Scientist: A tryptophan sits just ahead of the catalytic cysteine pair in our target, a bacterial TlpA family protein disulfide reductase, and an 85-residue minibinder is modelled against it.

Target sequence: MMRACMGRCARVAAMLTGLALCPGVPALASDLRIESPAMPPGDEPRMARELASFAGRPVVVNFWASWCEPCRTEMPALARLSERLAAQDVAVLTVAVSDRDSDAARFMREAGLSLPVLHDRDQRISRAWGARMLPYTVVLDGRHRIVARAQGVVEWDAAAVVERLRRLLE

Starting binder: DDDDDDDDDNSLYRRLLRFLRENHPDLPDDFHQYMKFYLDNNGDDVSADDLLEFIKQFKKQYFDNGGPYFLQLFDDVKEFLRENQ

Predicted structure:
């Protein structure tokens, strides 16, 4: 049964894609999508209070969980992005979804990271903001309008990504 | 209070979770938590197609081929959904 069902071997120009996407290697496809500015959902009070603390600053909002391996894999690069964009006053806010507060805190500590964590244990924020698969990232400009999104892992500290975000948020 | 009872309003979802615990007890914790996260974000109208799409996305994210175990998981979930629609 299994042998025949791995159609990747039988059909996919397996020589093109199947071997390149093993776990633990950088994803070849990341989808940082630039969008026309639009206001985010405003009806979740915890997120609204958190964003108010970043008034006037662009914010990269990253939805993750400590149990989500691809999320953990990208988090160091996301922290480097925060540092590279600090001179432009860009903040990174992480939203830990469907996760224990202690587990999210433990991951940050063990990874040596100090990014802010908003806890969304009941998934009201992630649902309102459209985070259906993790990791999911929403980029807000200085007026906190959505200007970009990404579904899945991004090489956040790659020069092309950093430069694209710098231009977008100027 | 325990949400394992079959008299919940979201009975297909709850029955699938019970099925997975009974038939795939060795699934890693991140699979179950990812499953719960994905399905909870689809609201009240989780369909069989939504569940199959989750399994496809999970398999793609962890392995291109998914290995023998994930093919069996996928087939078992398809059969469960066919029987429980």
């Amino acid at each position: 049964m299994m042998r025949a069902c791995m159609g990747r071997c039988a059909r996919v120009a397996a020589m093109l894609t199947g071997l390149a996407l093993c776990p633990g290697v950088p994803a070849l496809a990341s989808d940082l999508r630039i969008e026309s500015p639009a206001m985010p959902p405003g009806d979740e009070p915890r997120m609204a209070r958190e964003l108010a603390s970043f008034a006037g600053r662009p914010v990269v909002v990253n939805f993750w969980a400590s149990w989500c391996e691809p999320c953990r894999t990208e988090m160091p690069a996301l922290a480097r992005l925060s540092e590279r964009l600090a001179a432009q006053d860009v903040a990174v806010l992480t939203v830990a979804v469907s996760d224990r507060d202690s587990d999210a805190a433990r991951f940050m500590r063990e990874a040596g990271l100090s990014l802010p964590v908003l806890h969304d244990r009941d998934q009201r924020i992630s649902r309102a903001w459209g985070a259906r698969m993790l990791p999911y990232t929403v980029v807000l400009d200085g007026r906190h309008r959505i200007v970009a999104r990404a579904q899945g892992v991004v090489e956040w500290d790659a020069a092309a990504v950093v430069e694209r975000l710098r231009r977008l948020l100027e | 209070d325990d949400d394992d009872d079959d008299d919940d309003d979201n009975s297909l979802y709850r029955r699938l979770l019970r099925f997975l615990r009974e038939n795939h007890p060795d699934l890693p914790d991140d699979f179950h938590q990812y499953m719960k996260f994905y399905l909870d974000n689809n609201g009240d109208d989780v369909s069989a197609d939504d569940l199959l799409e989750f399994i496809k996305q999970f398999k793609k994210q962890y392995f291109d081929n998914g290995g023998p175990y994930f093919l069996q998981l996928f087939d078992d979930v398809k059969e469960f959904l066919r029987e429980n629609q």

What holds them together?

Colleague: All structures and binding changes here are computed, and none is measured in the lab. That tryptophan is the target's W67, and the binder's second helix lays D30, Q33, Y34 and F37 against it. Binder Y34, F37 and Y38 meet target M133, while N41 hydrogen-bonds to target Q123 and S126. From the third helix, Q61 reaches the backbone of target L134. Each mutant is compared with the incumbent, the best design so far.

Scientist: Is binding gained or reduced with L71E?

Colleague: Neither; it's predicted to be about unchanged. The pose shifts, but this position in the binder's fourth helix has no steady target contact as leucine or glutamate. The starting design remains the incumbent.

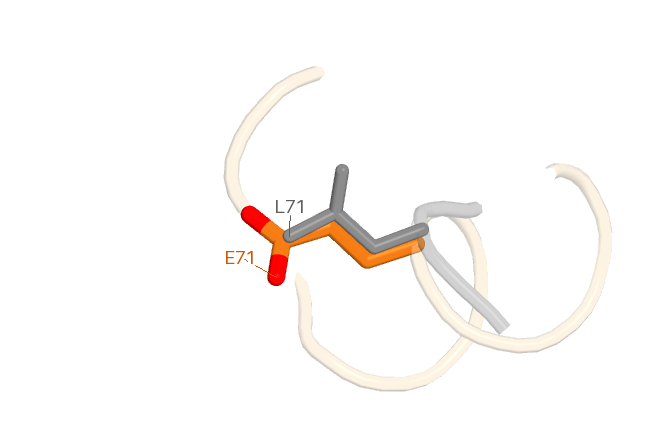
L71E with the old binder laid onto the new pose, old side chain gray and new orange; target residues, blue in close-ups, are too distant to be drawn. The close-ups each come from a single predicted structure, whose polar contacts are dashed; the text goes by what most predictions agree on, which may be fewer bonds.

Scientist: Is binding impaired by Q33V, D40M and N41S together?

Colleague: Yes, impaired in the prediction, so they are dropped. Binder Q33 rests on target W67, D40's backbone bonds to target R127, and N41 bonds to target Q123, S126 and A131. The mutant has no reliable pose. Serine may be too short to replace those bonds, but the edits can't be separated.

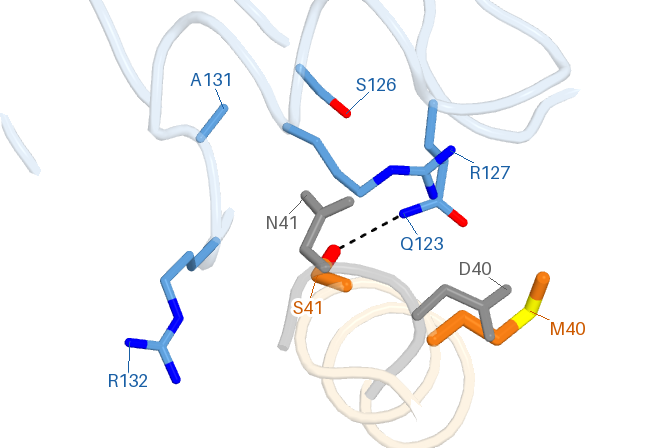
N41S and D40M with target Q123, S126, R127, A131 and R132.

Scientist: Is the mutant with D64E, P68S and L71F a weaker or stronger partner?

Colleague: Apparently neither, as modelled. These loop and fourth-helix positions make no lasting target contact before or after. The pose moves and binder Y38 gains packing and a hydrogen bond with target R132, but the incumbent stays.

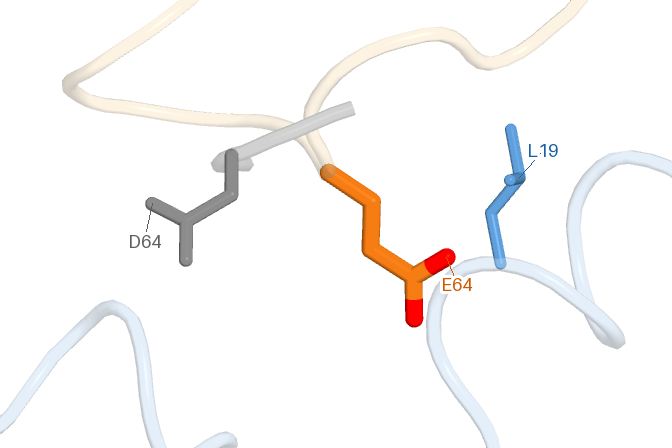
D64E near target L19, with the old binder laid onto the new pose.

Scientist: Is F37V bad news for binding?

Colleague: No, it's very good news in the prediction, and this mutant becomes the incumbent. Mid-helix, the phenylalanine spreads across target W67, V97, Q123, R132, M133 and L134. Valine keeps to W67, V97 and Q123, retaining the backbone bond to Q123. In the shifted pose, binder D40 forms a salt bridge with target R127 and Y38 leans on target R132, though Y34 loses its bond to target L134 and N41 its bond to target Q123. I infer that a compact hydrophobic group lets the helix seat better.

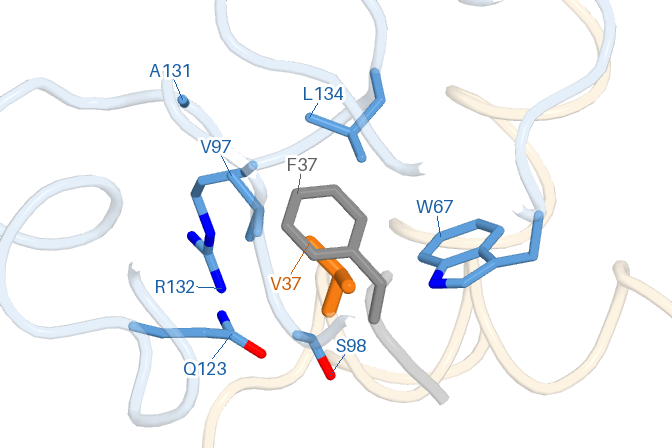
F37V among target W67, V97, Q123, R132 and L134.

Scientist: Does L39F weaken or strengthen binding?

Colleague: It weakens predicted binding and is left out. This second-helix leucine only grazes target R132, and phenylalanine finds no steady partner. The pose shifts, but so marginal a contact doesn't explain the loss.

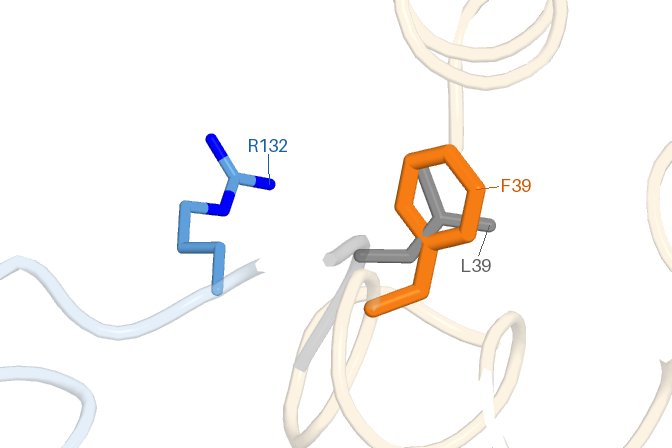
L39F beside target R132.

Scientist: Is the version with D30E, K36E, Y62R and L71F a better binder than the incumbent?

Colleague: No, it's predicted to be far poorer, and is discarded. In the incumbent, binder D30 brushes target W67 and E69, K36 brushes target Q123, and L71 has no steady contact. Loop residue Y62 packs against target P70 and M133 and bonds to the L134 backbone. The mutant can't be placed reliably. Y62R has most to lose, though that is only a suspicion.

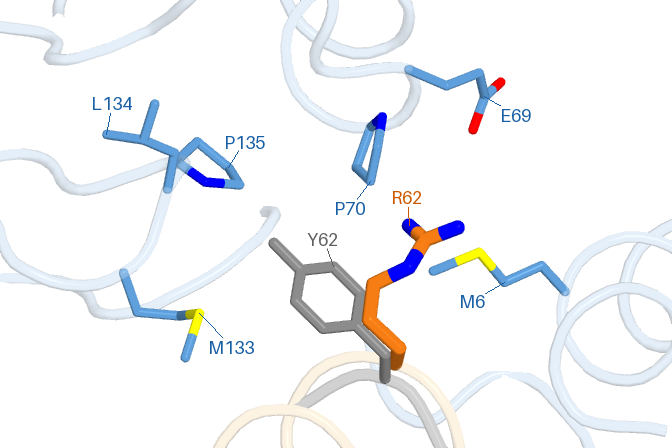
Y62R laid onto the earlier pose, near target E69, P70, M133 and L134.

Scientist: Is binding gained or reduced with Y62D alone?

Colleague: Sharply reduced in the model, with no dependable pose, so tyrosine stays. Aspartate is short and charged, and probably can't cover the nonpolar surface of target P70 and M133 as the ring does. This strengthens the suspicion about Y62R.

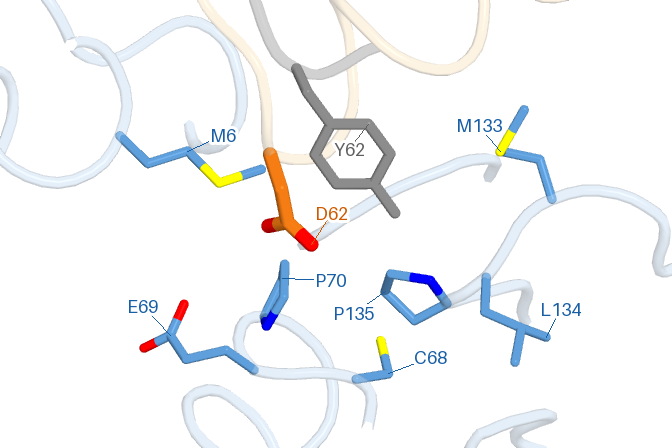
Y62D laid onto the earlier pose, near target E69, P70, M133 and L134.

Scientist: Is binding impaired by L27K?

Colleague: Yes, severely in the prediction, and the edit is rejected. This loop leucine has no steady target contact, yet the mutant lacks a trustworthy pose. Contacts don't explain it; perhaps leucine supports the binder's own fold ahead of the second helix.

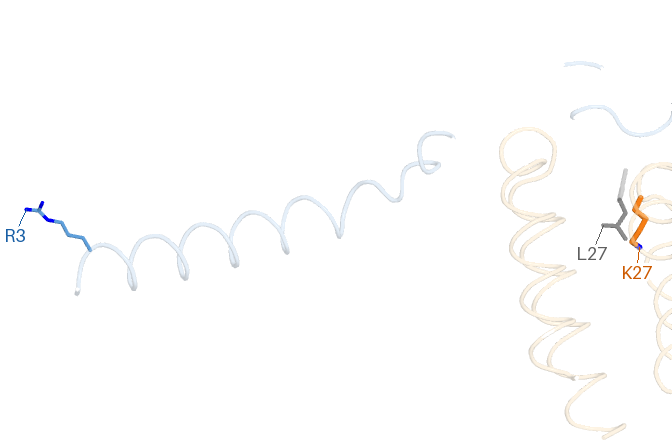
L27K near target R3.

Scientist: Is the Q61A mutant a weaker or stronger partner?

Colleague: Much weaker, the model suggests, so glutamine stays. From the third helix it hydrogen-bonds to target Q151 and the L134 backbone, and lies against Q151 and G152. Alanine has neither the reach nor the amide, which plausibly explains why no convincing pose emerges.

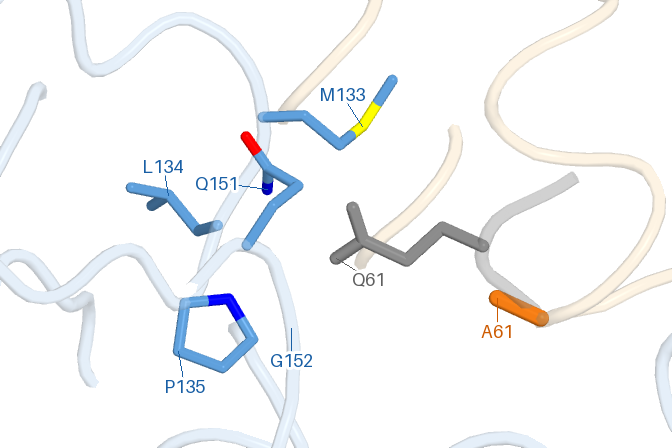
Q61A laid onto the earlier pose, near target L134, Q151 and G152.

Scientist: Are D30E, Y34Q and N41Y together bad news for binding?

Colleague: No, they're predicted to be good news, and all join the incumbent. Where D30 hardly reaches the target, the longer E30 packs on target W67 and C68 and bonds to the E69 backbone, despite E69's like charge. Binder Y34 lies on target W67 and C68; Q34 keeps W67 and bonds to the target's L134 backbone. Position 41 has no steady contact either way. As the pose shifts, binder Y38 gains a backbone bond with target R132, while Y62 gives up target M133 and L134. The new backbone bonds may help, but no edit earns the credit alone.

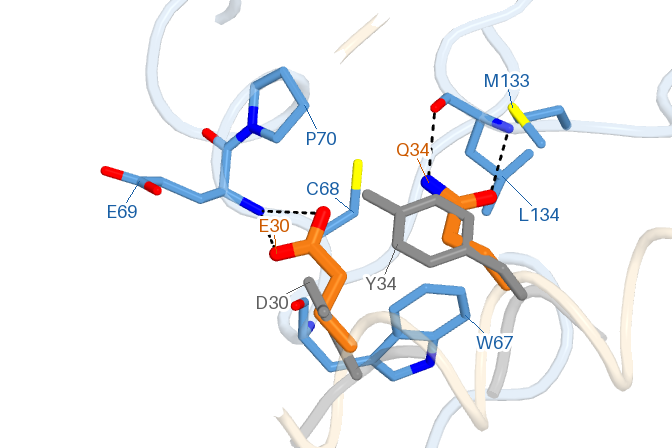
Y34Q and D30E with target W67, C68, E69 and L134.

Scientist: Does Y38N weaken or strengthen binding?

Colleague: Neither; predicted binding is steady, and tyrosine stays. Asparagine loses the packing on target M133, but keeps the backbone-to-backbone bond and packing with target R132 and adds a bond to that residue's backbone. The changes may offset each other.

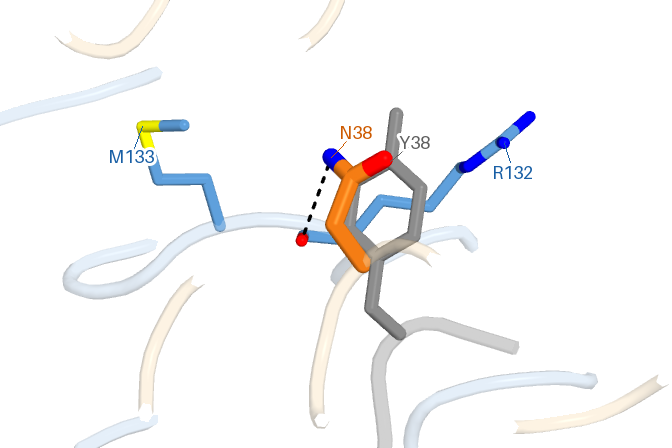
Y38N with target R132 and M133.

Scientist: Does the version with E30K, Q33L, Q34V and F54Y bind better than the incumbent?

Colleague: No, far worse by prediction, and none is kept. Binder E30, Q33 and Q34 all line target W67, and third-helix F54 rests on target M133. No credible pose remains. Valine can't make Q34's side-chain bond, and lysine reverses E30's charge, but the blame can't be assigned.

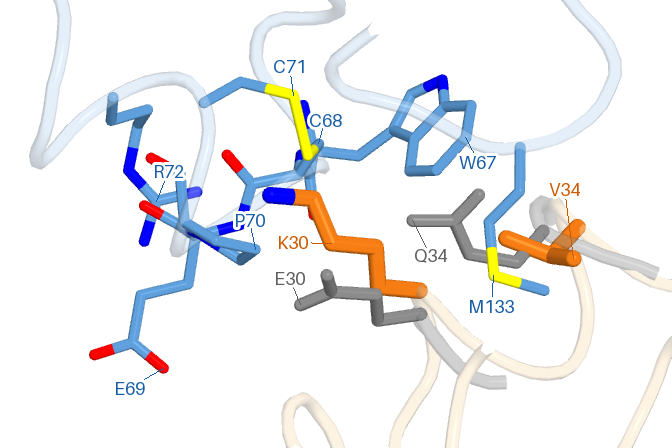
E30K and Q34V laid onto the earlier pose, near target W67, C68, E69 and M133.

Scientist: Is binding gained or reduced with Q33R, D40N, N42Y and F63P?

Colleague: Gained in the model, and this mutant takes over as incumbent. R33 lies on target W67 as glutamine does. N40 trades the salt bridge with target R127 for a backbone bond to it, and both packs and bonds with target Q123. Y42 packs against and bonds to target R132, where asparagine has no steady contact. In the loop, P63 gives up phenylalanine's contact with target L21. Aromatic rings often suit arginine's flat end, so Y42 may contribute, but it isn't tested alone.

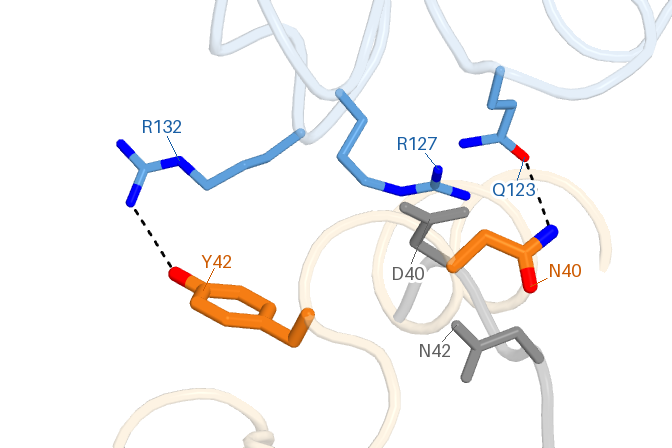
D40N and N42Y with target Q123, R127 and R132.

Scientist: Is binding impaired by Q34M, N40T, Q61V and Y62W?

Colleague: Yes, heavily in the prediction, so they are set aside. M34 still packs around target W67 but loses the bond to the L134 backbone. T40 touches target Q123 without bonding to it or R127. V61 loses the bonds to target L134 and Q151, while W62 keeps target P70 and adds E69. Binder Y38's backbone bond to target R132 also goes as the pose moves. Collectively, packing seems a poor substitute for these hydrogen bonds.

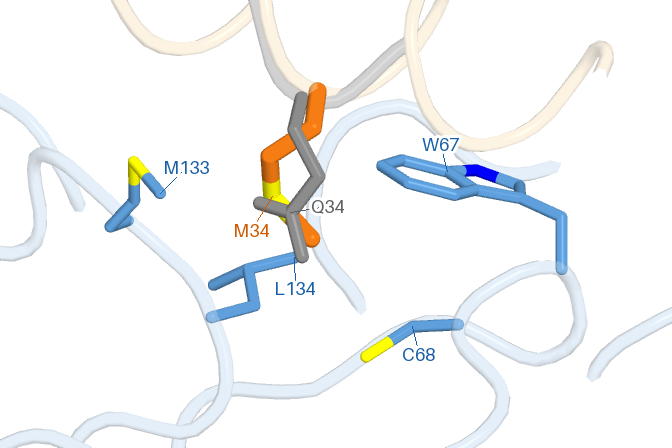
Q34M with target W67, C68, M133 and L134.

Scientist: Is the R33K mutant a weaker or stronger partner?

Colleague: Apparently neither, going by the model, so arginine stays. Both lie against target W67, and either long, positively charged side chain seems to suit its ring.

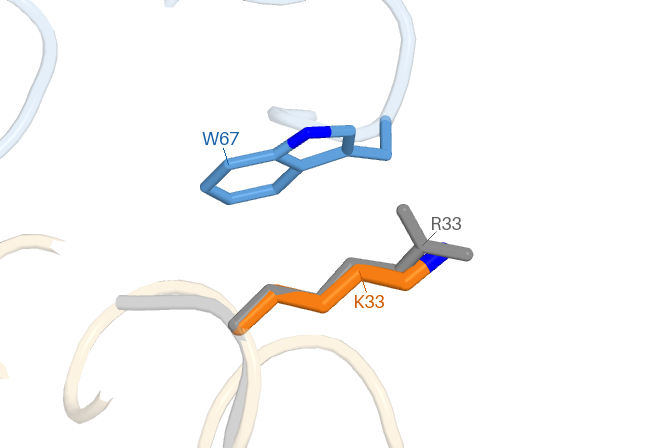
R33K against target W67.

Scientist: Is Y62F bad news for binding?

Colleague: Yes, it's predicted to be bad news, and tyrosine is retained. Without the hydroxyl, the ring loses steady contact with target P70. Binder Y38 gains target M133, but Q34 loses it, and Q61 loses its bond to target Q151. The hydroxyl may help position this loop, although it has no hydrogen bond to the target in the incumbent.

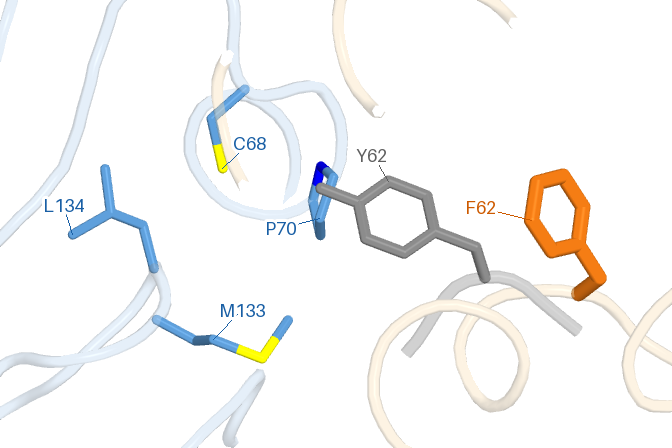
Y62F near target C68, P70, M133 and L134.

Scientist: Which design comes out best overall?

Colleague: The one carrying D30E, Q33R, Y34Q, F37V, D40N, N41Y, N42Y and F63P. It is predicted to bind far better than the start, with a confidently modelled interface.

Final binder: DDDDDDDDDNSLYRRLLRFLRENHPDLPDEFHRQMKVYLNYYGDDVSADDLLEFIKQFKKQYPDNGGPYFLQLFDDVKEFLRENQ

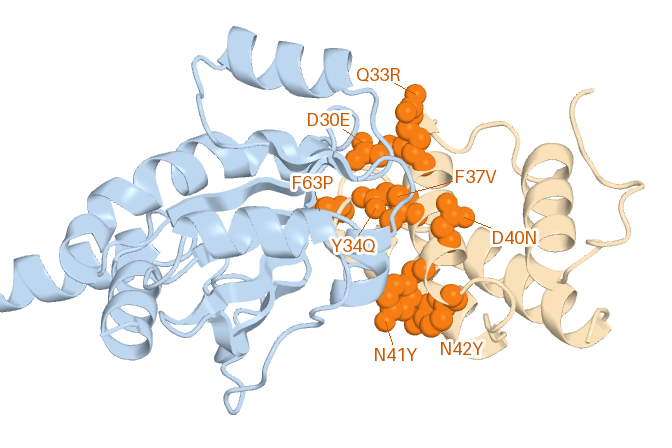
The final complex, target pale blue and binder pale orange, with side chains that differ from the start as orange spheres.

Scientist: What does this target want from a binder?

Colleague: The predictions favor a helix along target W67, with compact valine at binder position 37 and a long side chain, arginine or lysine, at 33. They favor polar groups reaching the target's backbone: binder E30 to E69, and binder Q34 and Q61 to L134. Binder N40, Y41 and Y42 cover the target's Q123, R127 and R132 patch, and position 38 accepts tyrosine or asparagine. Binder F54, Q57 and F58 pack on target M133, Y62 covers target P70, and K60 pairs with target D31.

Support is clearest for binder V37, Q61 and Y62, each tested singly; the gains at 30, 34 and 40 to 42 come only in groups. The predictions argue against phenylalanine at 37 or 39, lysine at 27, removing the amide at 61, and replacing the tyrosine at 62, even with phenylalanine.